A binder at this site faced a mixed surface: polar loops carrying both acidic and basic side chains, next to strands with a few nonpolar ones. Covering polar groups strips away their water, a cost that an interface has to repay. The target was an HTH LytTR-type domain-containing protein from Enterobacterales, and the binder was a 120-residue nanobody.

Target sequence: MAESGFISLELSRSQAPVTISKTAILFAEADNDTPESTHLHCVGGITHTVNGVFNDIAELLPRFIKTHRRDNGQPAVAIHDWNVSYIEKGNDASAVVYFTESGSSITVRESYEDIIAKFHAL

Starting nanobody: QVQLVESGGALVQPGGSLRLSCAASGRTSGIDSMRWYRQAPGKEREWVAYISSRTGRTLYEDSVKGRFTISRDDARNTVYLQMNSLKPEDTAVYYCAADVYDDDSLFDYWGQGTQVTVSS

Here is the predicted structure of the unmutated complex.
């Protein structure tokens, strides 16, 4: 049975174990330099860097879309739909994904229409 | 805790050049990356350039490739943005940002910005 609401991983710097609630994860982000590490952006403004390639880590999320964020070197991201509140058009054919956590959002390198189609296909 | 202070913003003519500086102080050993952003009035803040503290890898937003160069001076904990062939659309407040480890978690730190105006 692999239906736990938790994911157990290793922190990249200390190699210490960490267990993270799936609902605490807003999105996963590929590391710009180190393909063996992934950043998990969590509620409360906490970002954990864990061992694991982005595609493997993204598959641990129950419902996610893949896109690229528009900033921070434009890495691949996997956005878990659980914490998404609403989505708006951004500038220059981009979209802004707002999370249920107040003040939290990410701008992505895909149009509003493409992002909506991805979320509807989940 | 990390503090970032930008400097070098100015008024320049189109086609001109500027070099911005971002000096980091405090617990700088945990810096993982440094970045430049800009925000024009009434617009969203947008990413401009990135440099890795681990490898020195640089990444640029498409509209500035070939015109802007990010670099760093590790001895002075300072990152630079060399801006050449400036255009009126480059007018913005430019911000420096850093991802910094505190134990095993990354946190974002931001400077207060420096104004660049490209105008005849």
């Amino acid at each position: 049975m692999a239906e736990s609401g938790f994911i157990s991983l290793e922190l990249s710097r200390s190699q210490a174990p960490v267990t993270i609630s799936k609902t605490a994860i807003l999105f996963a982000e590929a590391d710009n330099d180190t393909p063996e590490s992934t950043h998990l952006h969590c509620v409360g403004g906490i970002t954990h860097t864990v061992n694991g390639v982005f595609n493997d880590i993204a598959e641990l999320l129950p419902r996610f879309i893949k896109t690229h964020r528009r900033d921070n070197g434009q890495p691949a991201v996997a956005i878990h739909d659980w914490n998404v509140s609403y989505i708006e058009k951004g500038n220059d054919a981009s979209a802004v994904v707002y999370f249920t956590e107040s003040g939290s959002s990410i701008t992505v390198r895909e149009s509003y229409e493409d992002i909506i189609a991805k979320f509807h296909a989940l | 805790q990390v503090q970032l202070v930008e400097s070098g913003g100015a008024l320049v003519q189109p086609g001109g050049s500027l070099r911005l500086s971002c000096a980091a102080s405090g617990r700088t050993s945990g810096i993982d990356s440094m970045r430049w952003y800009r925000q024009a009035p009434g617009k969203e803040r947008e990413w401009v350039a990135y440099i890795s503290s681990r490898t020195g890898r640089t990444l640029y937003e498409d509209s500035v490739k070939g015109r802007f160069t990010i670099s760093r001076d590790d001895a002075r904990n300072t990152v630079y943005l060399q801006m050449n062939s400036l255009k009126p659309e480059d007018t913005a407040v430019y911000y420096c940002a850093a991802d910094v480890y505190d134990d095993d978690s990354l946190f974002d730190y931001w400077g207060q910005g420096t104004q660049v105006t490209v105008s005849s």

All structures and changes in binding came from computation, not experiment. Numbering is sequential along each chain and follows no antibody scheme. Each replacement was made in the reference, the best design up to that point, and compared with it.

## Trial 1: Phe107 to Arg

Binder Phe107, in CDR3, was replaced with Arg. The starting nanobody could not be placed reliably on the target, so its contacts were unknown. The predicted effect was negative. The variant's placement was also uncertain, leaving no contacts to explain the result.

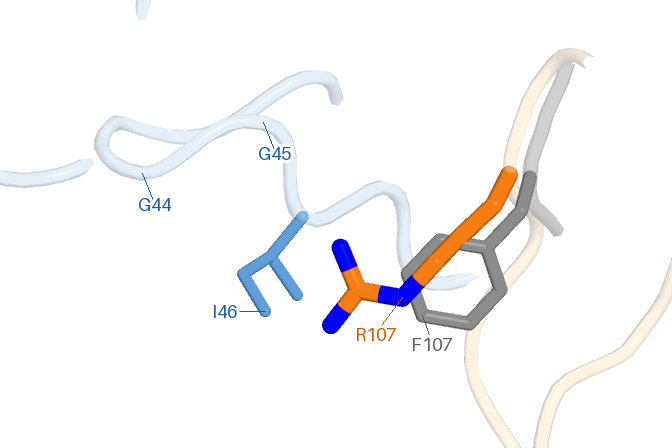
Phe107 to Arg, with the old side chain in gray, the new one in orange and target Gly44, Gly45 and Ile46 in blue. Each close-up shows one of several predicted models, with close polar atoms joined by dashes; a bond that most other predictions lack is treated as absent in the text.

## Trial 2: Ser52 to Thr

In CDR2, Ser52 to Thr added a methyl group to a residue with no known partner. This had a negative predicted effect. No dependable binding mode emerged, and the cause remained open.

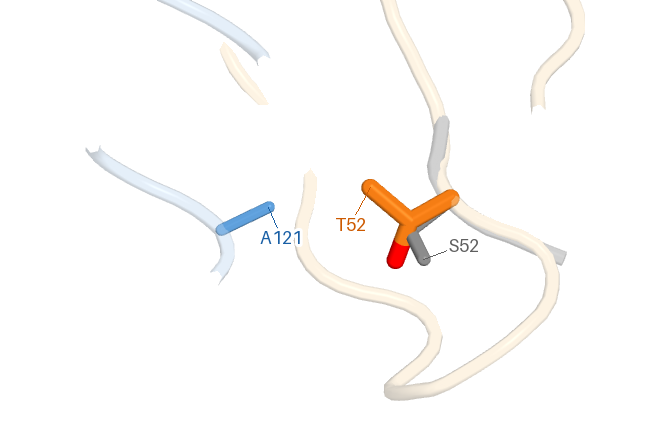
Ser52 to Thr near target Ala121, with the old binder laid onto the new pose.

## Trial 3: Asp32 to Ser

Replacing binder Asp32 with Ser removed a charge from CDR1, whose contacts were likewise undefined. The predicted effect was negative, and the modelled complex was too uncertain to suggest why.

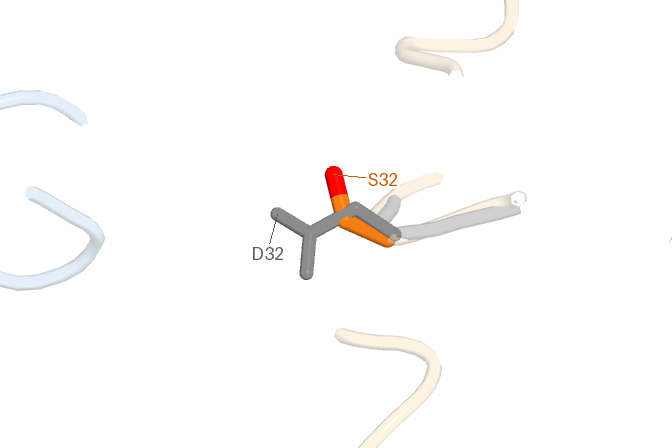
Asp32 to Ser, with the old binder laid onto the new pose and no target residue near enough to draw.

## Trial 4: Tyr50 to Leu

Tyr50 to Leu exchanged an aromatic CDR2 side chain, with no assignable contacts, for a smaller aliphatic one. The effect was predicted to be negative, so the starting nanobody remained the reference. Again there was no trustworthy interface to interpret.

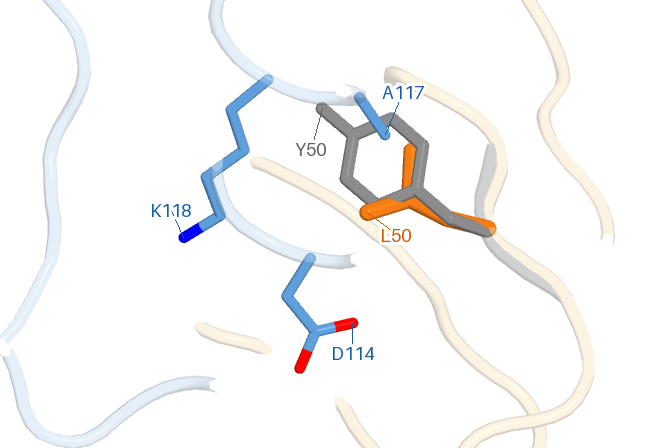
Tyr50 to Leu near target Asp114, Ala117 and Lys118, with the old binder superposed on the new pose.

## Trial 5: Ser105 to Ile

Ser105, a small polar CDR3 residue without an established partner, became Ile. The predicted effect was positive, and the variant became the reference. The nanobody now took up a credible position, with Ile105 against target Ile46. The branched hydrocarbon probably covered this nonpolar spot on the strand in a way that serine could not.

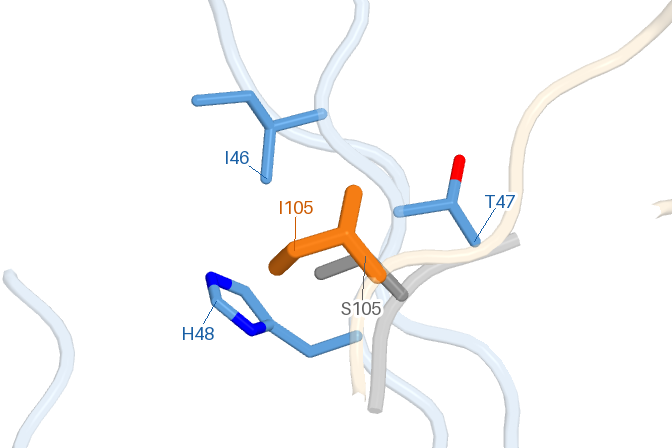
Ser105 to Ile beside target Ile46, Thr47 and His48.

## Trial 6: Arg35 to Leu

Binder Arg35, in CDR1, hydrogen-bonded to target Asn72 before its replacement with Leu. The predicted effect was negative, and Arg stayed. The variant no longer had a well-defined position on the target. Leucine's inability to supply that hydrogen bond may have contributed.

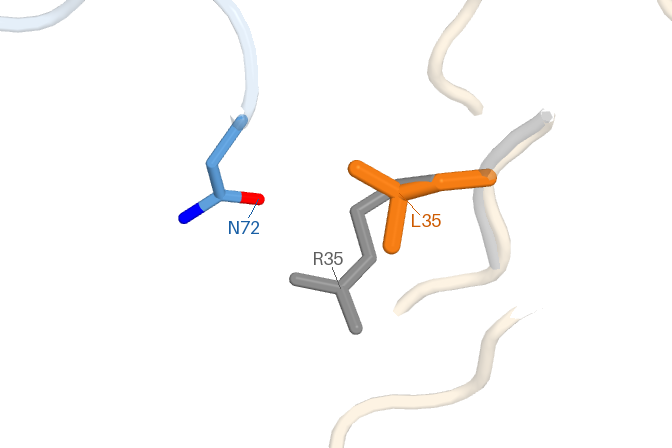
Arg35 to Leu near target Asn72, with the variant laid onto the earlier design's pose.

## Trial 7: Arg54 to Tyr

Arg54 in CDR2 formed salt bridges with target Asp31 and Asp33 and a hydrogen bond to target Thr34. Replacing it with Tyr had a large negative predicted effect, and the reference was unchanged. The variant could not be placed with confidence. A neutral ring presumably could not stand in for a positive charge at this acidic loop.

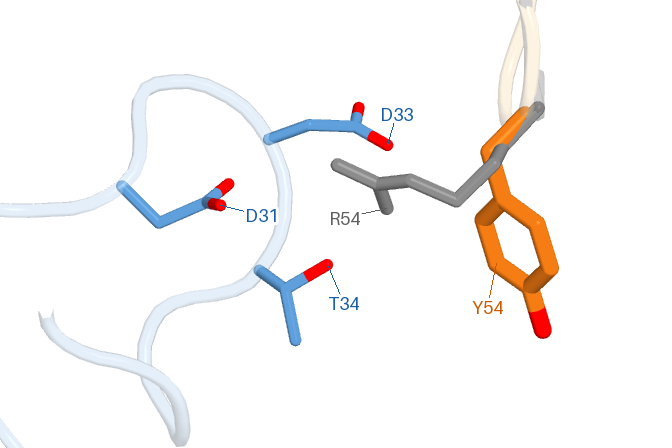
Arg54 to Tyr near target Asp31, Asp33 and Thr34, with the variant superposed on the earlier design's pose.

## Trial 8: Gly30 to Asp

Gly30 in CDR1, which only grazed target Arg13, was replaced with Asp. With a positive predicted effect, this replacement joined Ile105 in the reference. Asp30 formed a salt bridge with target Arg13, so the gain likely came from turning a glancing approach into a pairing of opposite charges.

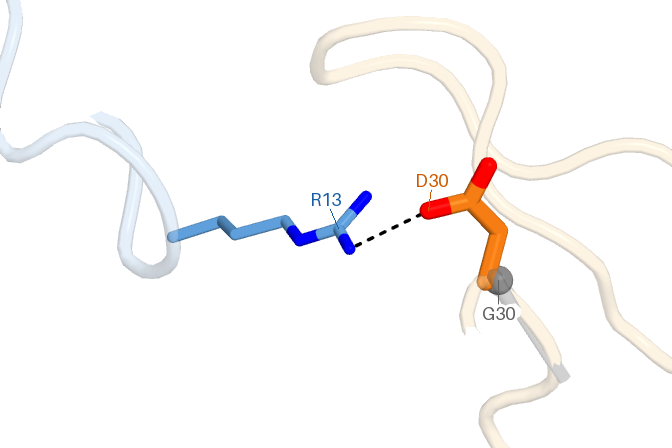
Gly30 to Asp beside target Arg13.

## Trial 9: Asp108 to Thr

Asp108 to Thr removed a CDR3 charge that had no lasting contact with the target. The predicted effect was about neutral, and the reference kept Asp. Thr108 found no steady partner either. Elsewhere, binder Tyr37 gained a hydrogen bond to target Asp71, without an evident net benefit.

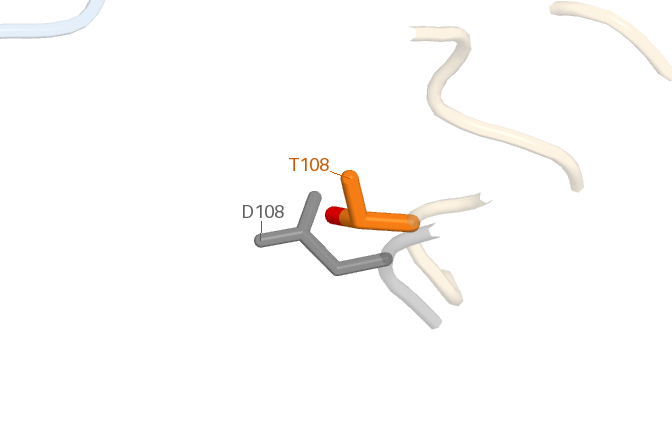
Asp108 to Thr, with no target residue close enough to be shown.

## Trial 10: Asp99 to Tyr

Asp99, another CDR3 residue without a persistent target contact, became Tyr. The predicted effect was positive, and Tyr99 was carried forward. It rested against target Asn72, suggesting that the larger side chain reached surface that Asp had left uncovered. Removing a charge near the interface may also have helped.

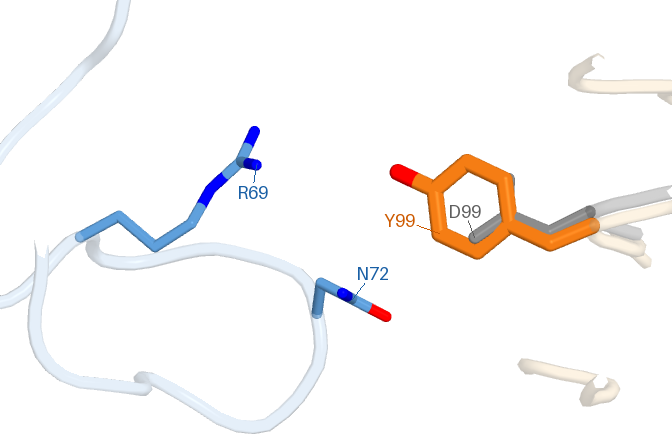
Asp99 to Tyr with target Arg69 and Asn72.

## Trial 11: Asp104 to Met

In CDR3, Asp104 lay against target Leu11 and hydrogen-bonded to both the backbone and side chain of target Ser14. Its replacement with Met had a strongly negative predicted effect and was not kept. The binding mode became uncertain. Although Met might suit a neighboring leucine, it probably could not reproduce the carboxylate's hydrogen bonds.

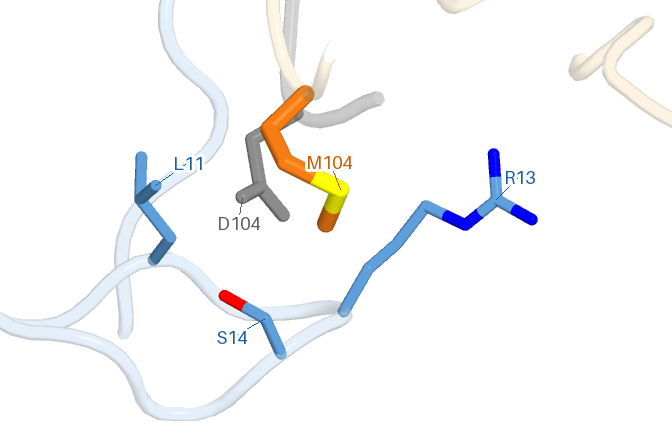
Asp104 to Met with target Leu11, Arg13 and Ser14.

## Trial 12: Tyr101 to Ala

Tyr101 to Ala removed a CDR3 ring that contacted target Arg13 and Thr49 and hydrogen-bonded to the latter. The predicted effect was large and negative, so Tyr was retained.

Ala101 still touched target Arg13 but no longer reached Thr49. That arginine also lost its salt bridge with binder Asp30 and its hydrogen bond to the backbone of binder Asp103, while binder Asp104 gained packing against it and a hydrogen bond to its backbone. The ring therefore seemed to help position target Arg13 for other partners, besides making contacts of its own.

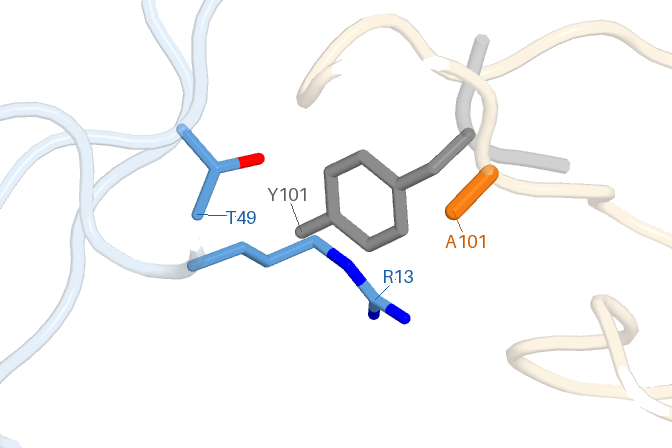
Tyr101 to Ala with target Arg13 and Thr49.

## Trial 13: Arg54 to Leu

Binder Arg54, still paired with target Asp31 and Asp33 and hydrogen-bonded to Thr34, was this time replaced with Leu. The predicted effect was negative, and the reference stood. Leu54 made no stable contact with the target. Both an aromatic and an aliphatic substitute had now fallen short, which pointed to arginine's charge and hydrogen-bond donors as the useful features.

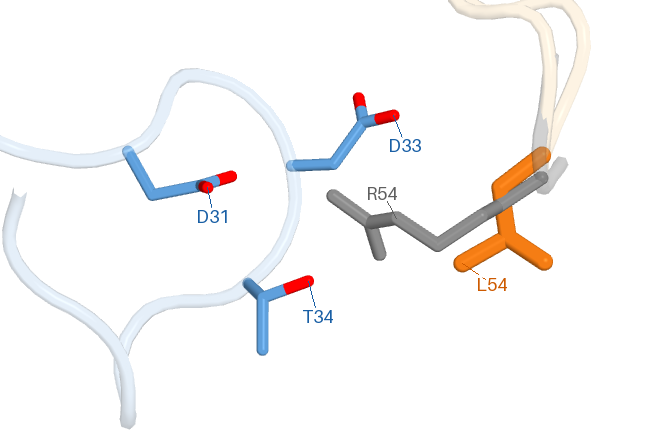
Arg54 to Leu with target Asp31, Asp33 and Thr34.

## Trial 14: Arg57 to Lys

Arg57 in CDR2 hydrogen-bonded to the backbone of target Asn32 and leaned on target Asp33. Replacing it with Lys gave a positive predicted effect and a new reference. Lys57 preserved those contacts, and binder Ser52 now also packed against target Asp33. The slimmer cation may have let CDR2 sit more snugly, although its own contacts did not explain the gain.

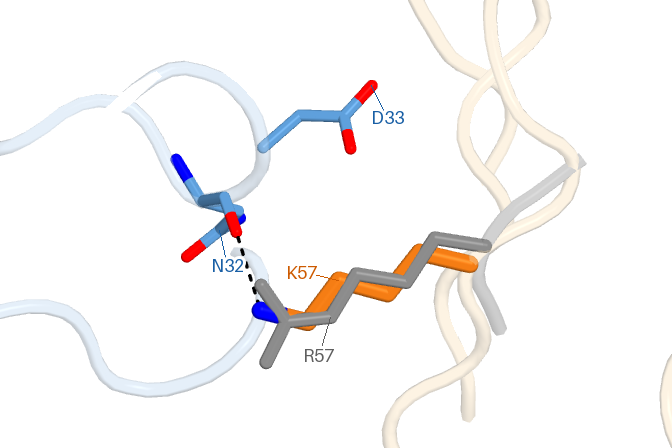
Arg57 to Lys beside target Asn32 and Asp33.

## Trial 15: Asp30 to Tyr

Asp30, the CDR1 salt-bridge partner of target Arg13, was replaced with Tyr. The predicted effect was strongly negative, and Asp remained. Tyr30 lay against the arginine, but the salt bridge was gone. So were the hydrogen bonds from the binder's Asp103 backbone to target Arg13 and from binder Tyr37 to target Asp71. Asp had outranked both Gly and Tyr here, suggesting that charge mattered more than simply filling space.

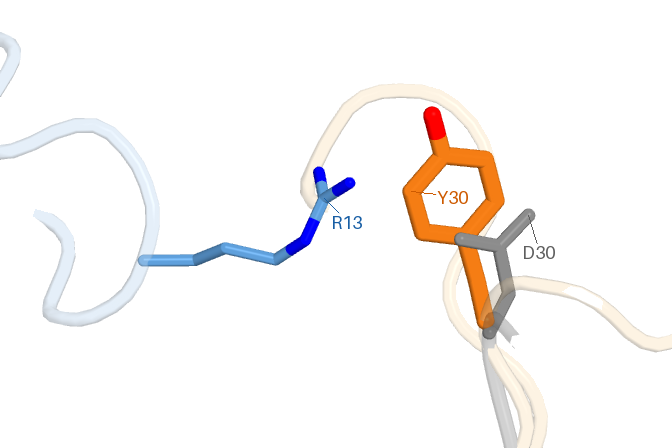
Asp30 to Tyr beside target Arg13.

## Trial 16: Leu59 to Thr

Leu59 in CDR2, which sat against target Asn32 and Gly73, became Thr. A large negative effect was predicted, and the replacement was dropped. Thr59 only brushed target Gly73, and binder Ser52 lost its packing against target Asp33.

Binder Arg35, Tyr37 and Tyr99 gained hydrogen bonds to target Asn72, and binder Asp32 was no longer close to the like charge of target Asp31. These changes evidently did not compensate, perhaps because leucine's nonpolar bulk was needed to seat the nanobody across the neighboring loops.

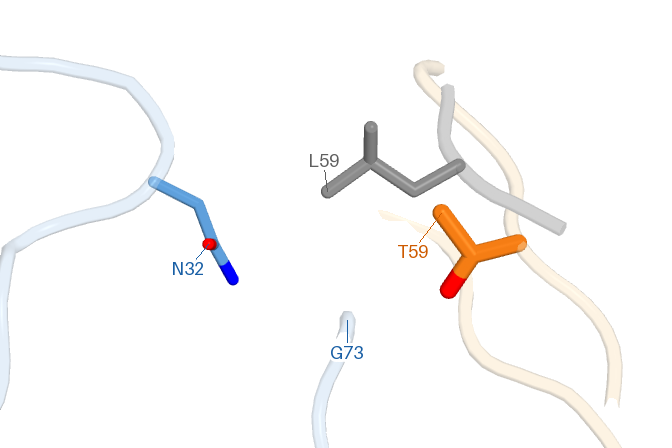
Leu59 to Thr with target Asn32 and Gly73.

## The highest-ranked design

The best design was the reference established in trial 14, combining Ser105 to Ile, Gly30 to Asp, Asp99 to Tyr and Arg57 to Lys. Its predicted binding was far better than that of the starting nanobody, and its interface was modelled with moderate confidence.

Final nanobody: QVQLVESGGALVQPGGSLRLSCAASGRTSDIDSMRWYRQAPGKEREWVAYISSRTGKTLYEDSVKGRFTISRDDARNTVYLQMNSLKPEDTAVYYCAAYVYDDDILFDYWGQGTQVTVSS

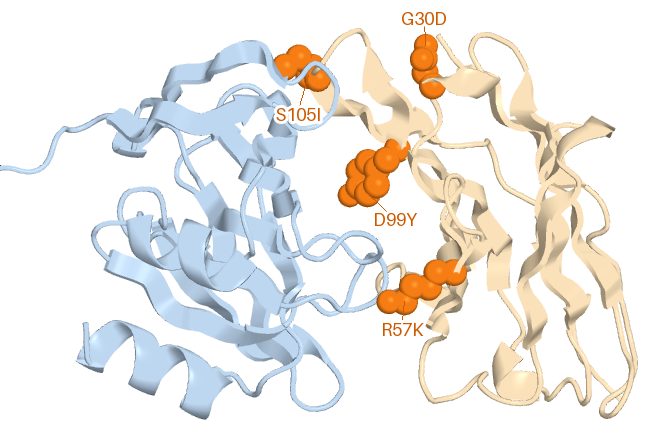
The whole final complex, with the target in pale blue, the binder in pale orange and side chains that differ from the start as orange spheres.

## What the predictions favored

At the target's acidic loop, the predictions favored Arg at binder position 54, facing target Asp31 and Asp33, and Lys over Arg at 57. Binder Ser52 and Thr55 added hydrogen bonds to target Asp33. Around target Arg13 and Ser14, they favored Asp at binder position 30 for a salt bridge, Tyr at 101 for packing and Asp at 104 for hydrogen bonding.

Elsewhere, the favored binder side chains were nonpolar or aromatic: Ile105 on target Ile46, Leu59 across target Asn32 and Gly73, and Tyr99 on target Asn72. The model also had binder Tyr50 against target Asn32, binder Leu106 pairing backbones with target Thr47, and framework Tyr37 and Trp47 on the target loop containing Asp71. Positions 37, 47, 55 and 106 were never varied, so their preferences remained unknown.

The predictions argued against trading paired charges or hydrogen-bonding carboxylates for uncharged bulk, shrinking binder Tyr101 or Leu59, and putting Leu at binder position 35. Extra hydrogen bonds were no guarantee of better predicted binding when close packing was lost at the same time.